How does a binder get a grip on a surface crowded with long, flexible, charged side chains? That was the problem posed by this site on a putative transcriptional regulator, where arginines, a lysine and a glutamate sat among a few nonpolar residues. Such side chains offer charges to pair with and hydrocarbon stems to lean against, but their tips are also perfectly comfortable in water.

Here is the target: MAELGKLESTVMDVLWHADEPVLVRDVLEALTTDRALAYTTVLTVLDNLHRKGWAVREKDGKAYRYRPAGTREQMTARALRQVIETSTHPDLVLLHFARSASDRELHILKQVLHERESGG

And here is the starting nanobody: QVQLVESGGGLVQAGDSLTLSCAASGRTFSLVSMGWFRQHPGKEREFVASIHLEAGVTYYADSVKGRFTISRDDVKNMVYLQMNSLKPEDTAVYYCAASTLTIDGDDTDIVNYWGQGTQVTVSS

Predicted complex (target, then binder):
């Protein structure tokens, strides 16, 4: 599964709560209220999140500023789709998901299907 | 699983512009980035440009910054490379690339899918 580790998830929460792209120091400061972390540990985590596509970065002088690549819901949906794609039979996985869906889930799916049939 | 089809290559003169297109089809659900690499005769593929499909952030090789622009169709699964001010040294086979990881440099090992390539020839 394309999951985040515990520290990676914690760092993403910092990014999702930030109003602007943040420096490694900003993330470090946010986290040290709970525990001691090295700057290089936070840098490595942010670099991994960037490599995995969970975070994006841009140069600000000699350092990078990081922000989430999308909302928590958008990124969670992407992770779910990756689980489906890596299965032996993705279409069967999707079929079983749809057949076991709750009434609320079916309503959401029906609404999306109707939107596509009417051109969106 | 994912198929990439390039178009738009051709023969042009130095200073001209070209637009390359790449269509992705199949199971594109987990793609993180798409981009372009190029291969000069007798050399390895080198990074040109890429775009993060969720965030829209772009990356460029230094040799093409300011001249090339990568973009995507918001409907998705289409990526374009606008190539301006073409030089003879831009002559190469251009390959569309797609990855479940961020493409931001020459590391071809992270590329999951390649197109068949389209030739761009820039005469002096």

Residues are numbered sequentially along each chain, with no antibody numbering scheme. Every structure and outcome here reflects a computer model's view of the interface, and none was measured in a lab. Each mutant carried one swap in the nanobody and was compared with the template, meaning the best design up to that point.

We begin in CDR3 with T100S, where the threonine only grazed the target's K52. Introducing T100S was predicted to leave binding intact. The serine made no lasting contact, so the missing methyl group had probably been contributing little. The template stayed as it was.

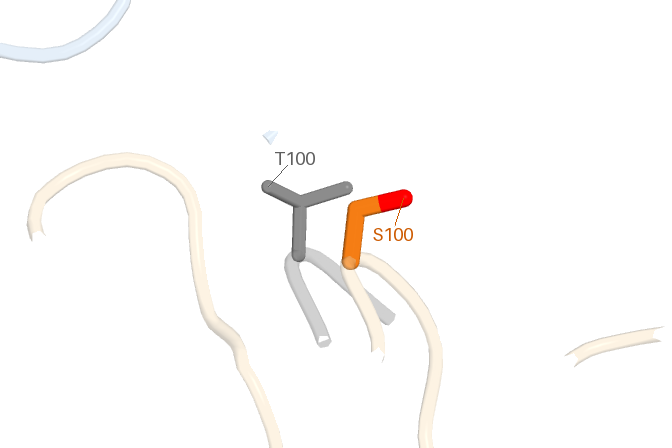
The T100S swap, with the old side chain in gray and the new one in orange; target residues, blue in these close-ups, are too distant to be drawn here. Each close-up shows one of several predicted models, with close polar atoms joined by dashes; the text follows the consensus of the predictions, so the two can differ.

Next door came L101Y. The leucine brushed lightly against the target's R51 and K52. What L101Y did, basically, was boost predicted binding. The tyrosine settled against both residues, plausibly because a broad aromatic ring suits the long stems and positive charges of arginine and lysine. This mutant became the template.

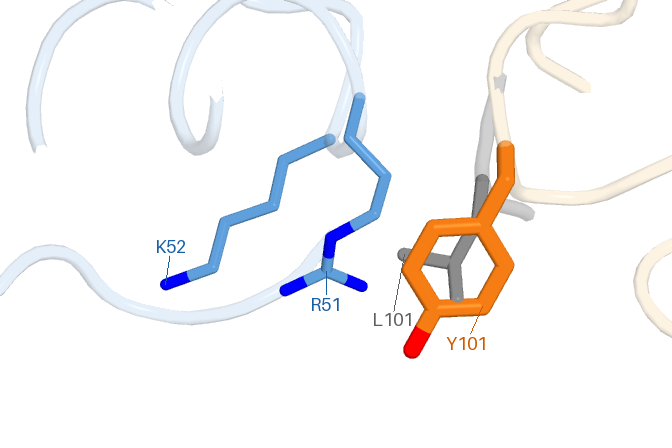
The L101Y swap beside target residues R51 and K52.

Over in CDR1, F29A replaced a phenylalanine that rested on the target's R81 and E85. The F29A variant was expected to bind more avidly than the template. Alanine kept those contacts, added the target's Q82, and made a hydrogen bond from its backbone to E85. Removing the ring may have let the main chain of the loop approach that helix more closely. F29A was carried forward alongside L101Y.

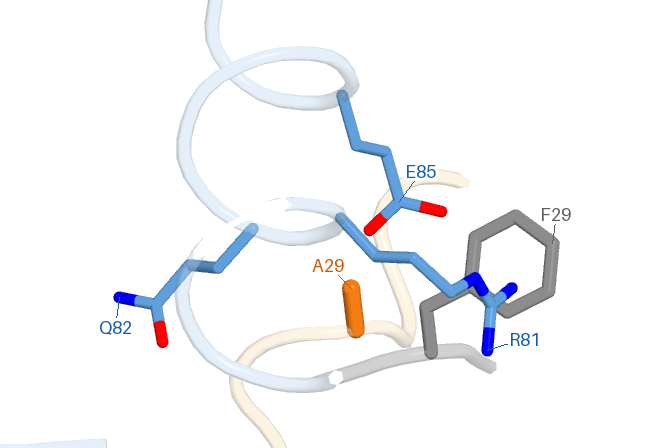
The F29A swap with target residues R81, Q82 and E85.

In CDR2, V57F changed a valine that lay against the target's V56. Introducing V57F lowered binding in the prediction. Yet the phenylalanine still met V56 and also reached the target's E58, while the binder's H52 picked up the target's A69. The contacts alone didn't explain the loss, and the template kept its valine.

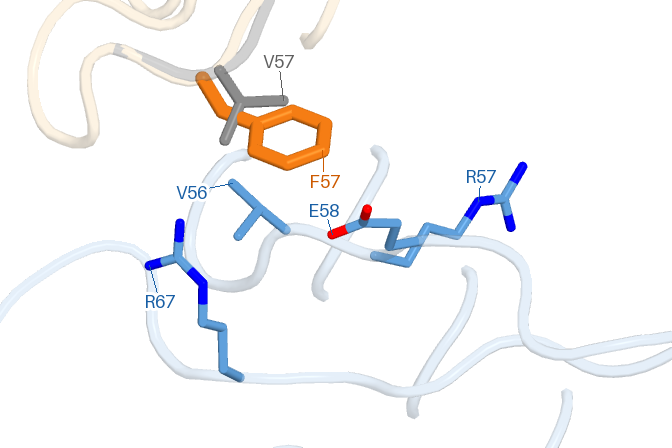
The V57F swap near target residues V56, R57, E58 and R67.

Back in CDR1 came S30A. This serine touched the target's Q82 and shared a backbone-to-backbone hydrogen bond with the target's M1. What S30A did was leave modelled binding essentially as it was. Alanine preserved both interactions, suggesting that the hydroxyl was dispensable. The swap was not kept.

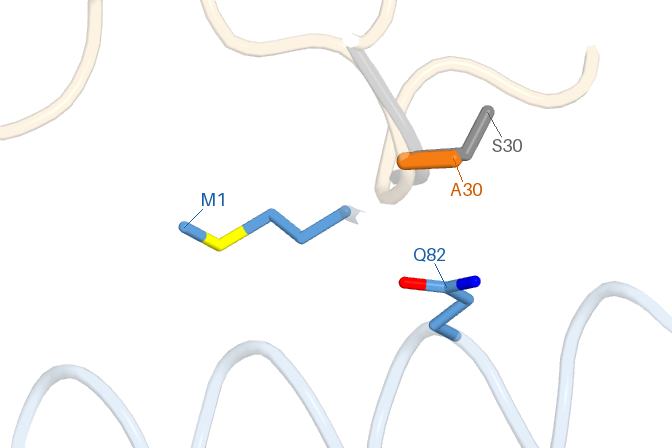
The S30A swap with target residues M1 and Q82.

Y101G removed the tyrosine side chain lying along the target's R51 and K52. The Y101G variant was predicted to bind far less avidly than the template. Glycine managed only a faint touch on R51, and over in CDR1 the binder's S30 and V32 both lost hold of the target's M1. Losing the ring, and perhaps loosening the loop, apparently unsettled the interface well beyond this position. Tyrosine stayed.

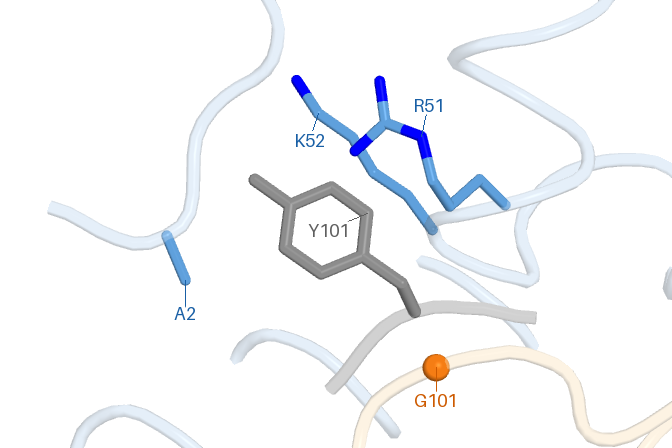
The Y101G swap with target residues A2, R51 and K52.

Now consider E54I in CDR2. The glutamate hovered near the target's A69, G70, Q74, M75 and R78, engaging none of them firmly. Introducing E54I raised predicted binding. Isoleucine nestled against the target's M1, A69, M75 and R78. A nearby arginine might seem to call for an acid, but methionines, an alanine and an arginine stem make a rather greasy patch, which probably suited a hydrocarbon better. E54I joined the template.

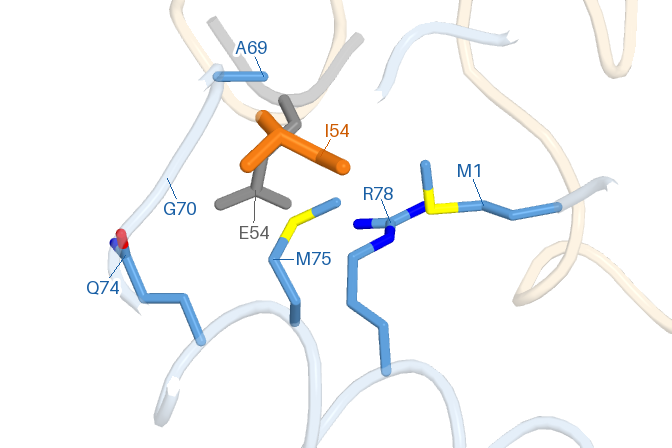
The E54I swap among target residues M1, A69, G70, Q74, M75 and R78.

L31V shortened a CDR1 leucine whose backbone was hydrogen-bonded to the target's R78. What L31V amounted to, in the model, was no real change in binding. Valine retained the bond, as one might expect of a main-chain interaction, although the binder's V32 slipped off the target's G53. The template was unchanged.

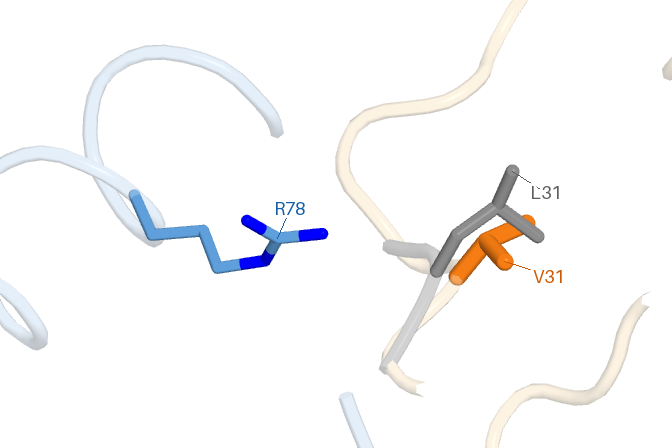
The L31V swap beside target residue R78.

In the same loop, R27K replaced an arginine that donated a hydrogen bond to the backbone of the target's E85. The R27K variant was expected to bind about as well as the template. Lysine leaned on E85 without making that bond, which suggested the bond was not essential. Arginine remained.

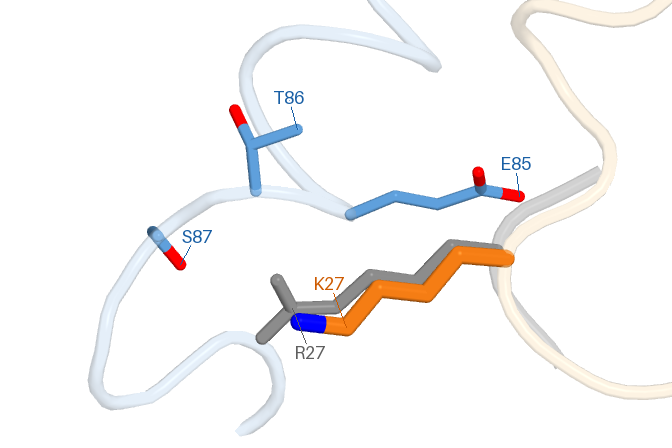
The R27K swap near target residues E85, T86 and S87.

L31F returned to the leucine with the backbone bond to the target's R78. Introducing L31F left computed binding about where it had been. Phenylalanine lost the bond and only skimmed R78, so neither that bond nor the size of this side chain seemed decisive. Leucine was retained.

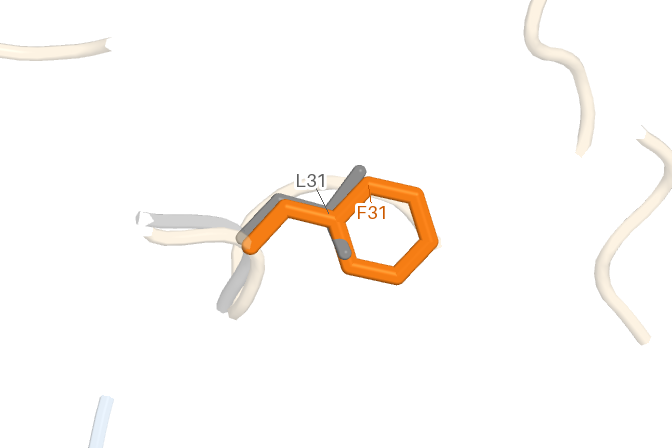
The L31F swap, with no target residue near enough to be drawn.

Then came H52R in CDR2. The histidine fitted against the target's G53 and V56 and hydrogen-bonded to the backbone of G53. What H52R did, basically, was reduce predicted binding by a large margin. Arginine bonded to the backbone of the target's H50, G53 and A55, and new hydrogen bonds linked the binder's T28 to target R78 and the binder's Y59 to target H50. But the V56 contact disappeared, the binder's I54 left target A69, and the binder's D104 lost its bond to target H50. The long, charged side chain probably disturbed a close fit in ways that extra hydrogen bonds could not repay. Histidine stayed.

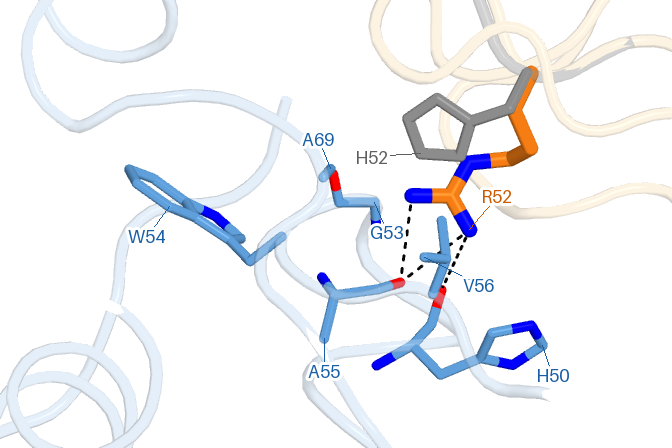
The H52R swap with target residues H50, G53, W54, A55, V56 and A69.

A29N revisited the CDR1 alanine, which sat against the target's R81, Q82 and E85 while its backbone bonded to the target's R78 and E85. The A29N variant was predicted to bind less avidly than the template. Asparagine held on to R78 and still touched R81 and E85, but it lost Q82 and the bond to E85, and the binder's T28 lost its own backbone bond to E85. Since phenylalanine had also trailed alanine, the likely lesson was that this spot had little room. Alanine was kept.

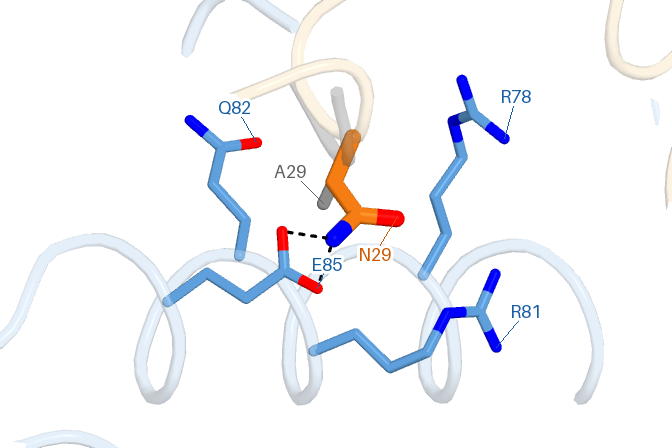
The A29N swap with target residues R78, R81, Q82 and E85.

In CDR3, D104T replaced an aspartate hydrogen-bonded to the target's H50. Introducing D104T was expected to leave binding intact. Threonine made only glancing contact with H50, so the bond and the negative charge were apparently worth little, perhaps because water could serve as a partner instead. The template did not change.

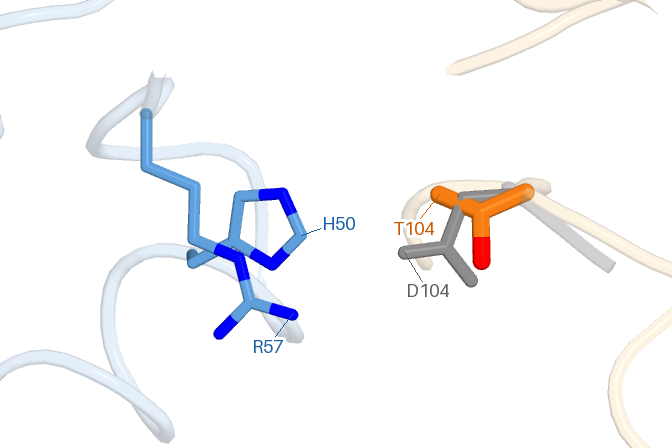
The D104T swap near target residues H50 and R57.

Y59R altered a CDR2 tyrosine that just brushed the target's H50. What Y59R did was leave predicted binding much as it was. Arginine found no stable partner, and the binder's I54 lost touch with the target's A69 at no evident cost. Position 59 seemed peripheral, and the swap was set aside.

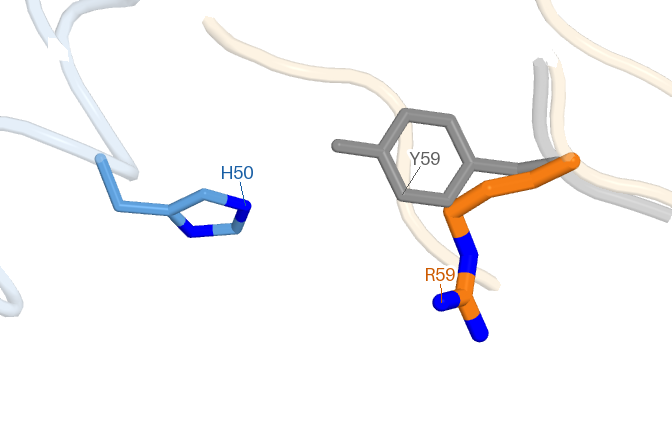
The Y59R swap beside target residue H50.

S30R went back to the CDR1 serine, whose backbone paired with that of the target's M1. The S30R variant was modelled as binding about as well as the template. Arginine kept the backbone bond and lay against the target's Q82. With serine, alanine and arginine all faring alike, this position seemed to work through its main chain. Serine stayed.

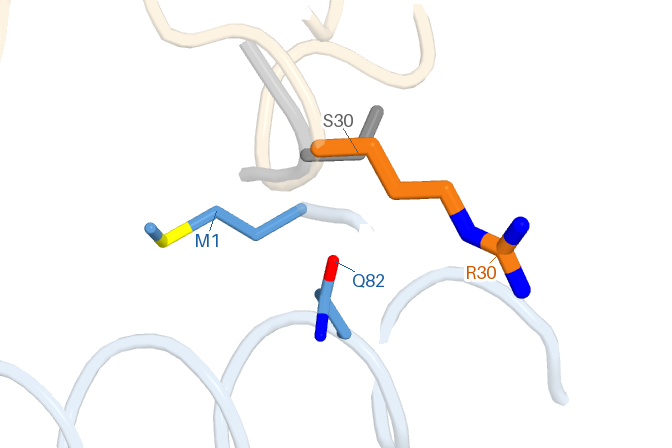
The S30R swap with target residues M1 and Q82.

So the best design overall was F29A+E54I+L101Y. It was predicted to bind far better than the starting nanobody, and its interface was modelled with confidence.

Here is its sequence: QVQLVESGGGLVQAGDSLTLSCAASGRTASLVSMGWFRQHPGKEREFVASIHLIAGVTYYADSVKGRFTISRDDVKNMVYLQMNSLKPEDTAVYYCAASTYTIDGDDTDIVNYWGQGTQVTVSS

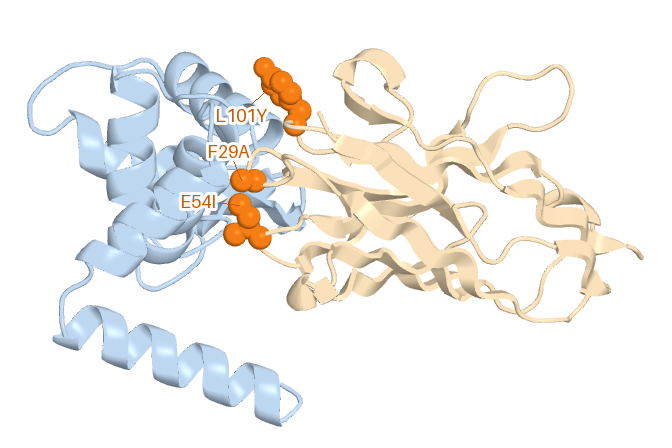
The whole final complex, with the target in pale blue, the binder in pale orange, and side chains that differ from the start as orange spheres.

What, then, did this target want? The predictions favored a different kind of side chain on each loop. In CDR1, it was a small residue at 29, with the surrounding backbone bonding to the target's R78, E85 and M1. In CDR2, it was a hydrophobic residue at 54 for the patch around the target's M1, A69, M75 and R78, with histidine at 52 and valine at 57 fitting against the target's V56. In CDR3, it was a tyrosine at 101 across the target's R51 and K52. The neighboring T102 bonded to the backbone of the target's H50 and R51, though its importance went untested.

Binder positions 27, 30, 31, 59, 100 and 104 tolerated the swaps tried but gained nothing from them. The predictions argued against larger side chains at 29, a charged glutamate at 54, phenylalanine at 57, and above all arginine at 52 or glycine at 101. For all the charge on this surface, the predicted gains came from uncharged side chains that fitted their spot.